# Antibody substitutions against a Proteus mirabilis metallopeptidase domain protein

The target is the M10 family metallopeptidase C-terminal domain-containing protein of Proteus mirabilis: AGEGDDEIYLGTGTHHVTGGQGNDTFKFFCYDGIESNSSIYDFEKKSDKLIILNRDYKEIDVLKLKPVDKLSGNKNEISLNHDNQANKTIIEISTSHNNNKSHIHIETVGIFNYDDLFAV

The starting antibody Fv, numbered sequentially along each chain: VH: QVQLVQSGAEVKKTGSSVKVSCKASGYTFNNHRMHWVRQAPGQALEWMGHFDLSDDTIKYNDKFKGRVTLTVDRSMSTAYMELSSLRSEDTAMYYCKTHRLVYVYWGQGTMVTVSS VL: DIVMTQSPDSLAVSLGERATINCKSSQSLLDSRLGRNLLTWYQQKPGQPPKLLIYWASNRASGVPDRFSGSGSGTDFTLTISSLQAEDVAVYYCQNRLDYPLTFGQGTKVEIK

In silico complex, binder last:
Amino acid sequence: AGEGDDEIYLGTGTHHVTGGQGNDTFKFFCYDGIESNSSIYDFEKKSDKLIILNRDYKEIDVLKLKPVDKLSGNKNEISLNHDNQANKTIIEISTSHNNNKSHIHIETVGIFNYDDLFAV
Amino acid sequence: QVQLVQSGAEVKKTGSSVKVSCKASGYTFNNHRMHWVRQAPGQALEWMGHFDLSDDTIKYNDKFKGRVTLTVDRSMSTAYMELSSLRSEDTAMYYCKTHRLVYVYWGQGTMVTVSS
Amino acid sequence: DIVMTQSPDSLAVSLGERATINCKSSQSLLDSRLGRNLLTWYQQKPGQPPKLLIYWASNRASGVPDRFSGSGSGTDFTLTISSLQAEDVAVYYCQNRLDYPLTFGQGTKVEIK
């Protein structure tokens, strides 16, 4: 992505993403069979945001997911961990839709908490 | 299960200081913010500040004019709130609070009574 | 500082009747980045710490009964208990989550008439 306020849509696969300057929105699809592994290199605290979308481009309320330290194999969980040596935040989301699961793995360069990412 | 356990009640004289502890368990202490909120008897809740354990930043409510100091001991998973130059109006229940997304956890409260 | 003003200060409602609590902020609580009103409602029963009821002005927290609903936007917000139950006797607080300091309203005490 380039300069300005970008919206970046991410589906299945491995992604390496730079939003650039400005207020960027990183939108991750989460529906039947989505498996993604994304690295965000320039997430800017307080100006950028992470959004999870269903198949119909509607925002999923990630705040309803059960926060855990490590995904357990149960559906509808979210975890947030830090790799301080690598200066990375690792977010994992496991959701379900019609008995199918999706798994979203997001790494951001920088150390962020839930409040930084989701404004709670 | 997430638990915040605070130190016991304190009785203090005006002009002194108090330090309240909040020991956390059941979650990754270093990934979240620890908030401090107080409530004088029969009065409203008052936000005092927070320590963001993810990046070591601190926010204070300026109403306390630098009398509040927030610290942490990561090895003990314990947060501390120190209030100095105590006044009788600082008599209150003091709470620590954290949240993971919208799951909010409060300590049991620490009553601090300030008398002359 | 964002000033949060609740009305009324206290409210007596018969069991099964509607209770309505208003909260006004001195500035808009709309977060333009998220398109969300960063207003939180808490319930505090005697001798207990507060419990989260509503986040983002209108979203019920997990385990909160359907009789609780939040509405409003910008500077004007409402908490409604559609059919008051005995266990709803409490003090209710709104809180600004948009900007520091994260101020609370003065509280509204709800009692059974």

All structures and binding changes here are computed, not measured.

## Design 1

Problem: Is VH R33Y predicted to bind more strongly or more weakly than the starting design?

Solution: Far more weakly. In CDR-H1, R33 packs against target D115 and forms salt bridges with D115 and D116. Tyrosine yields no reliable model of the complex, probably because this acidic patch needs a positive partner.

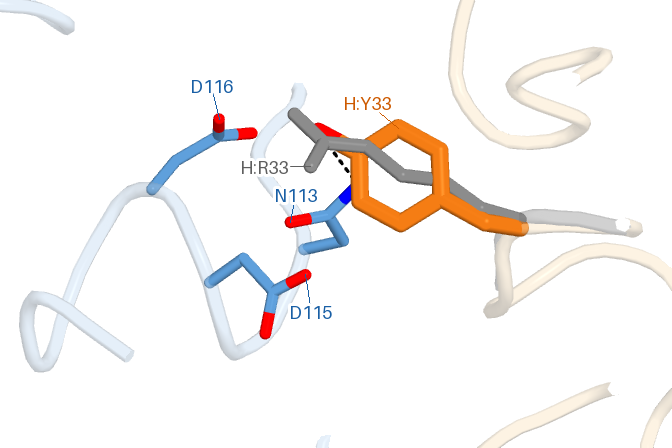
VH R33Y beside target N113, D115 and D116, with the old side chain gray, the new one orange and the target blue. Dashes in these pictures mark polar contacts in a single prediction; a bond that most other predictions lack is treated as absent in the text.

## Design 2

Problem: Does predicted binding survive VH N30L intact?

Solution: No, it weakens. Both asparagine and leucine only graze target H82. The contacts leave the drop unexplained, though a hydrophobic group may suit this CDR-H1 position poorly.

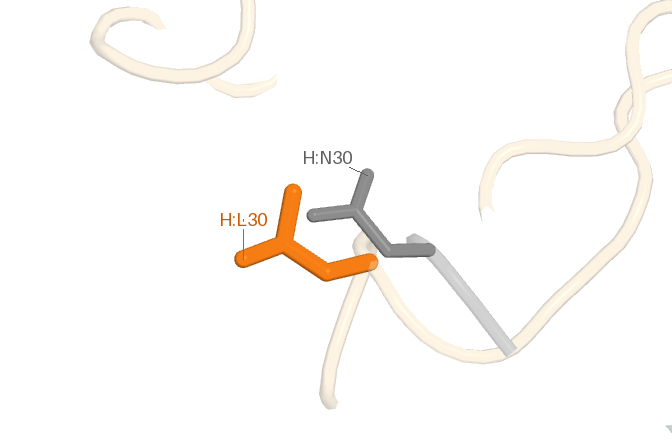
VH N30L, with no target residue near enough to draw.

## Design 3

Problem: Is VH V102P likely to reinforce the interaction?

Solution: No, it likely undermines it severely. V102 in CDR-H3 rests on target L63, whereas the proline variant cannot be placed with confidence. Proline restricts the backbone and lacks an amide hydrogen, so it may distort the loop.

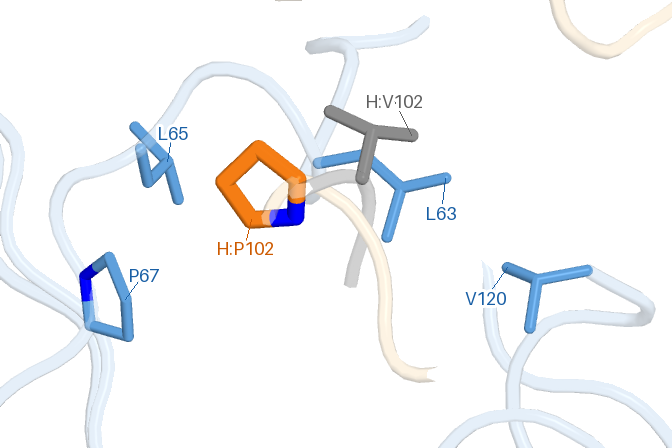
VH V102P near target L63, L65, P67 and V120.

## Design 4

Problem: Before ordering VH R100V, should we expect better or worse binding?

Solution: Far worse. R100 in CDR-H3 packs on target P67, hydrogen-bonds to its backbone and forms a salt bridge with D69. Valine gives no dependable pose, presumably because it lacks both reach and charge.

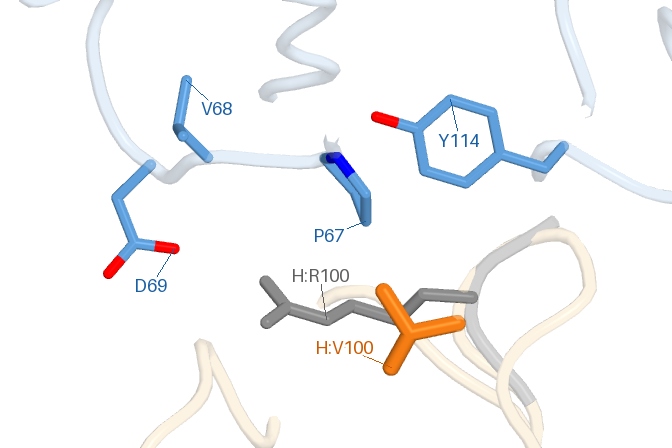
VH R100V near target P67, V68, D69 and Y114.

## Design 5

Problem: Is VL R33E a stronger or weaker predicted binder?

Solution: A much weaker one. This CDR-L1 arginine lies along target S47, D48 and K49, hydrogen-bonding to the D48 backbone and, through its own backbone, to K49. With glutamate, no convincing complex emerges. It cannot donate a side-chain hydrogen bond, and D48 may repel it.

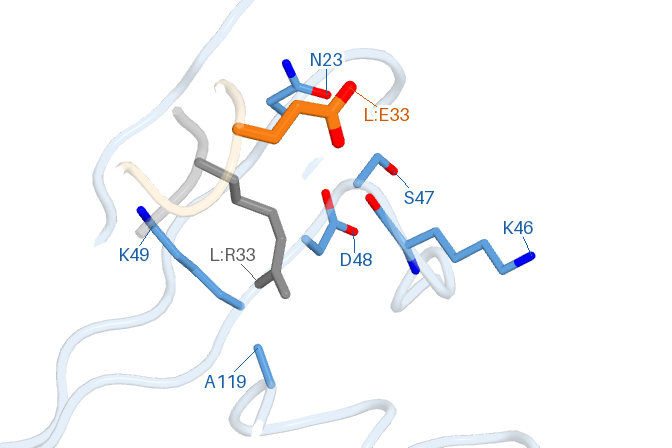
VL R33E near target K46, S47, D48, K49 and A119.

## Design 6

Problem: Does modelled binding hold up under VL L34F?

Solution: Yes, and it improves. L34 in CDR-L1 packs against target K49 and A119. Phenylalanine keeps these and reaches F118, suggesting that the ring fills the site better. VL R33 also gains a hydrogen bond to the target K45 backbone. This design becomes the current lead.

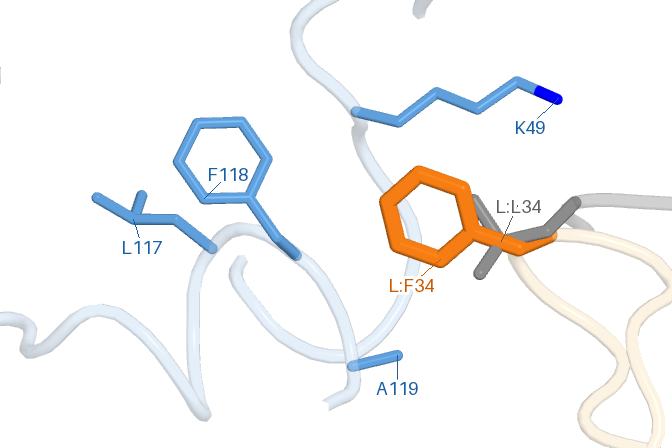
VL L34F among target K49, L117, F118 and A119.

## Design 7

Problem: Is adding VL L38Y likely to strengthen the interaction?

Solution: No, it is predicted to be far weaker than in the current lead. L38 in CDR-L1 only brushes target A119, while tyrosine packs on A119 and V120. Although contacts appear elsewhere, VH L101 loses target F118, and VL R33 loses its K45 bond and K49 packing. The bulkier ring may push the partners out of register.

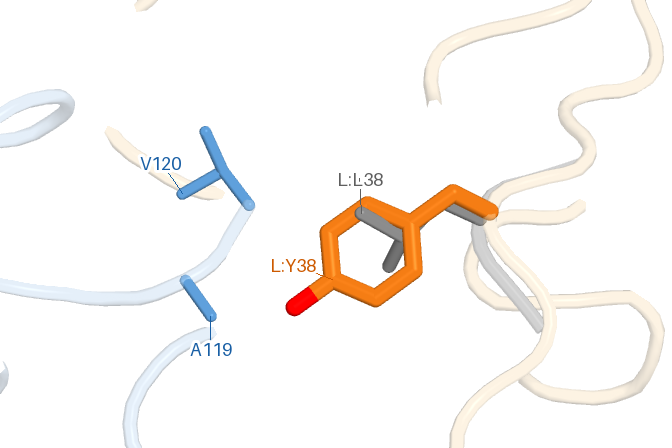
VL L38Y near target A119 and V120, with the old binder laid onto the new pose.

## Design 8

Problem: Should we expect VH G26S to bind better or worse than the current lead?

Solution: Worse. Either residue makes only marginal contact with target D69, but neighbouring VH T28 loses its backbone hydrogen bond to D69. Glycine may permit a CDR-H1 shape that serine disfavors.

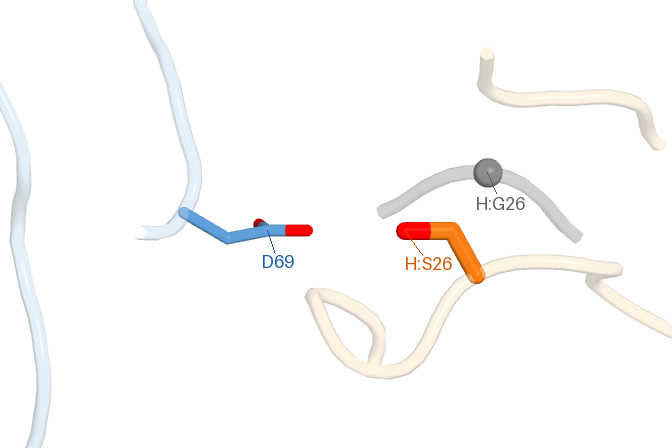
VH G26S near target D69.

## Design 9

Problem: Does VH L101D make a stronger or weaker predicted binder?

Solution: A far weaker one. L101 in CDR-H3 nestles against target L63, Y114 and F118. Aspartate leaves the pose unresolved, plausibly because burying a charge among these side chains is costly.

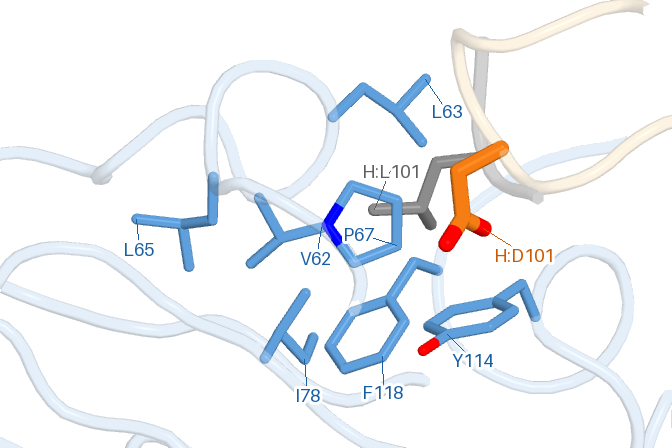
VH L101D facing target L63, I78, Y114 and F118.

## Design 10

Problem: Does computed binding survive VH Y27F?

Solution: Yes, essentially intact. Both rings barely reach target D69, so the hydroxyl seems dispensable. VH N31 loses its hydrogen bond to target H82 and VH H32 its packing on Y114, at no evident cost. The current lead stays.

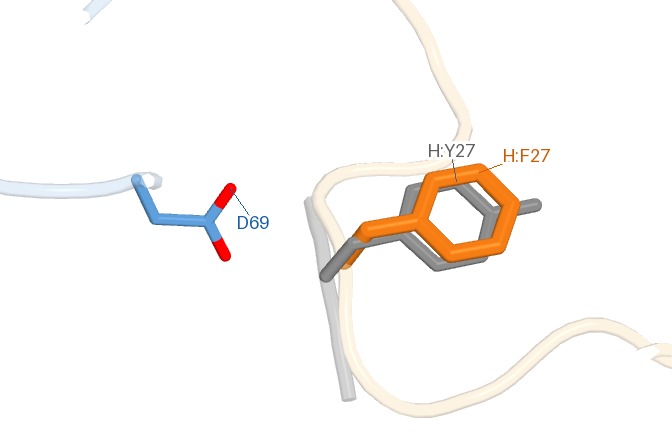
VH Y27F near target D69.

## Design 11

Problem: Is VH S54I likely to reinforce the interaction?

Solution: No, it likely leaves it as is. S54 in CDR-H2 skims target H82, I111 and N113, and isoleucine packs against them. VL R97 gains a salt bridge to target D115, while VL Y55 loses its hydrogen bond to D61. These changes may cancel, and the substitution is not kept.

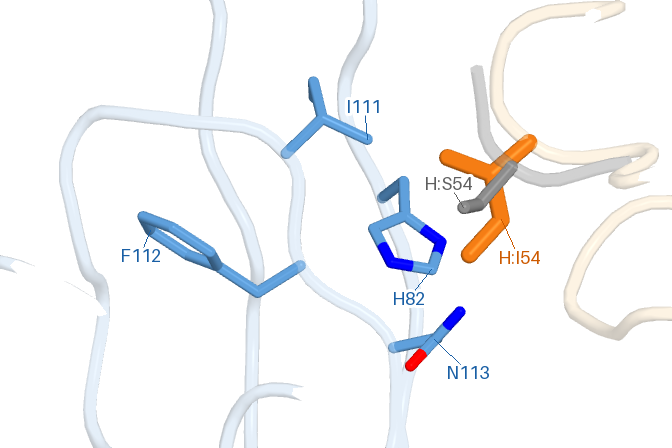
VH S54I near target H82, I111, F112 and N113.

## Design 12

Problem: If we ordered VH R100Y, would we expect better or worse binding?

Solution: Much worse. In the current lead, R100 engages target P67, Y114 and D69. Tyrosine, like valine, produces no trustworthy pose. Size alone apparently cannot replace the charge that pairs with D69.

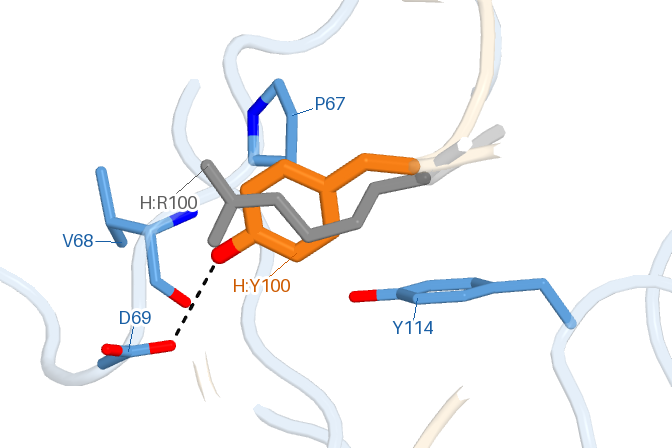
VH R100Y near target P67, V68, D69 and Y114.

## Design 13

Problem: Is VH N30K predicted to be stronger or weaker than the current lead?

Solution: Stronger. Where asparagine only grazes target H82, lysine hydrogen-bonds to the H82 backbone and to N84. VL R97 also gains a salt bridge with target D115. A long side chain with a polar tip seems to reach partners that asparagine and leucine cannot. The current lead now carries VL L34F/VH N30K.

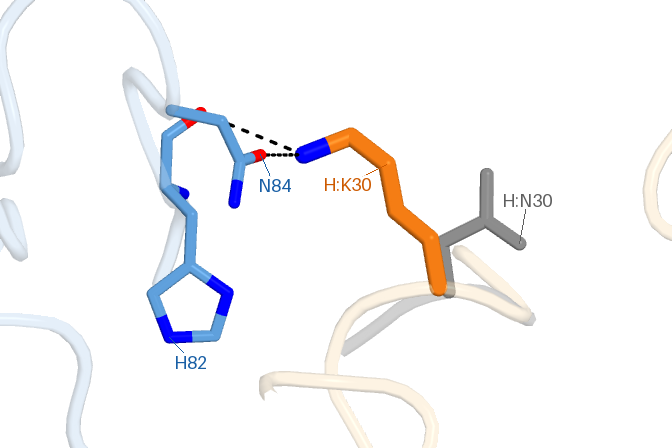
VH N30K beside target H82 and N84.

## Design 14

Problem: Does predicted binding withstand VH L101A?

Solution: No, it weakens. Alanine keeps target Y114 but loses L63 and F118, probably leaving the hydrophobic pocket underfilled. Among other shifts, VH H99 loses its hydrogen bond to target D115.

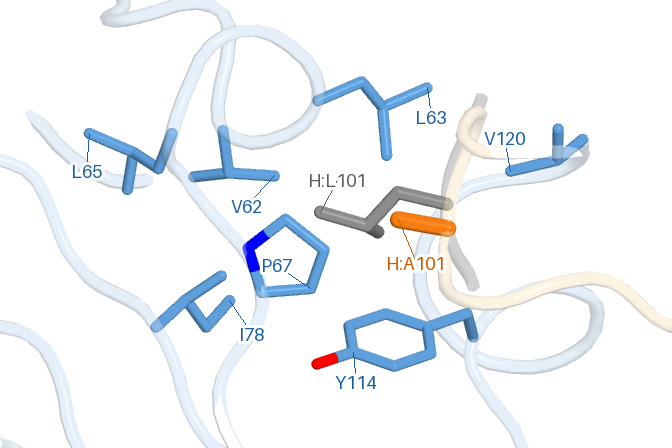
VH L101A facing target V62, L63, I78 and Y114.

## Design 15

Problem: Is VL F34N likely to reinforce the interaction?

Solution: No, it likely weakens it greatly. F34 in the current lead packs on target K49, L117, F118 and A119. Asparagine retains only glancing contact, and VL R33 loses its bond to the target D48 backbone. Together with the leucine result, this suggests that the site rewards hydrophobic bulk.

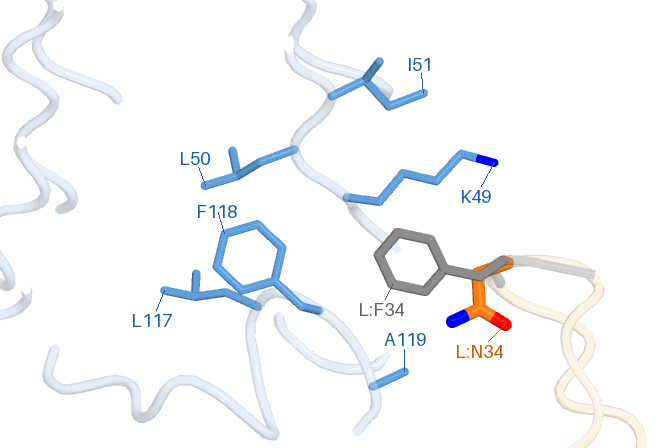
VL F34N near target K49, L117, F118 and A119.

## Design 16

Problem: Should we expect better or worse binding from VH L101I?

Solution: Far worse. Isoleucine keeps target L63 and Y114 but trades F118 for I78. VH H99 loses its bond to target D115, and VH R100 its packing on Y114. Branching next to the backbone may disturb CDR-H3. Since even alanine fares better, shape appears to matter alongside hydrophobicity.

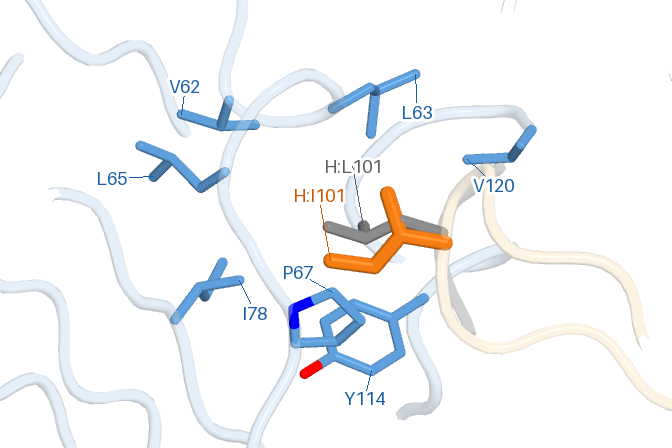
VH L101I facing target V62, L63, I78 and Y114.

## Design 17

Problem: Is VH Y103W a stronger or weaker predicted binder than the current lead?

Solution: Neither; it is about equivalent. Tryptophan preserves this CDR-H3 position's packing on target K66 and P67 and adds a hydrogen bond to the L65 backbone, while VH L101 gains target V62. The contacts do not explain why no benefit follows. The substitution is not kept.

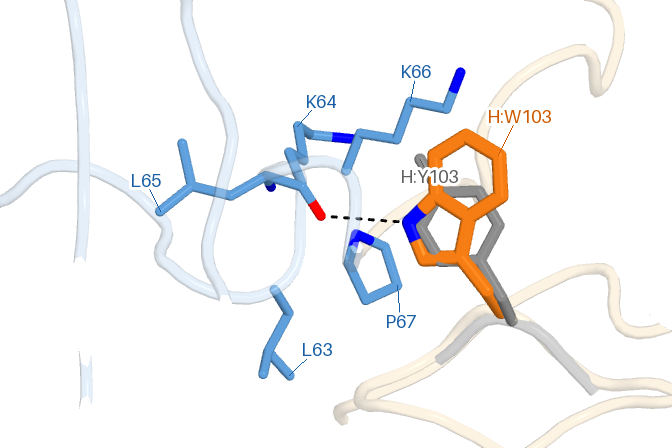
VH Y103W near target L63, K64, L65, K66 and P67.

## What this target wants

The best design is VL L34F/VH N30K, predicted to bind far better than the start, with moderate confidence in its modelled interface.

Its sequence is: VH: QVQLVQSGAEVKKTGSSVKVSCKASGYTFKNHRMHWVRQAPGQALEWMGHFDLSDDTIKYNDKFKGRVTLTVDRSMSTAYMELSSLRSEDTAMYYCKTHRLVYVYWGQGTMVTVSS VL: DIVMTQSPDSLAVSLGERATINCKSSQSLLDSRFGRNLLTWYQQKPGQPPKLLIYWASNRASGVPDRFSGSGSGTDFTLTISSLQAEDVAVYYCQNRLDYPLTFGQGTKVEIK

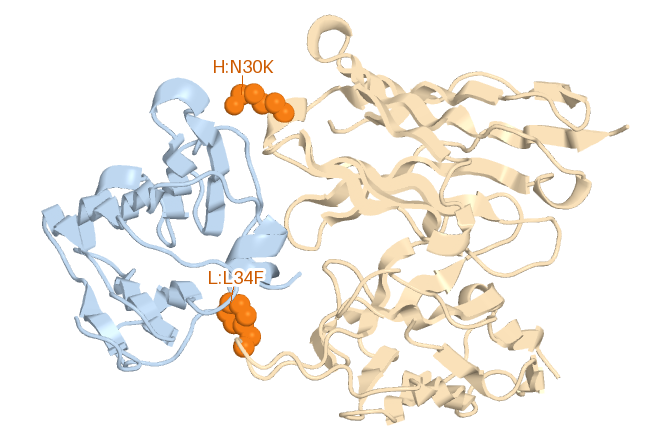
The final complex, with the target pale blue, the binder pale orange and the changed side chains as orange spheres.

The predictions favor arginine at VH 33 for target D115 and D116, at VH 100 for D69 and P67, and at VL 33 for the loop around D48. At VH 30 they favor lysine, whose tip reaches target H82 and N84.

For packing, they favor leucine at VH 101 against target L63, Y114 and F118, valine at VH 102 against L63, and phenylalanine at VL 34 against K49 and L117 to A119. Either tyrosine or tryptophan serves at VH 103, while VH Y27F and VH S54I make little difference.

The predictions argue against replacing those arginines, changing the size, charge or branching of VH L101, or putting a small polar residue at VL 34. They also disfavor proline at VH 102, serine for glycine at VH 26, leucine at VH 30 and tyrosine at VL 38. Extra contacts alone do not ensure a predicted gain.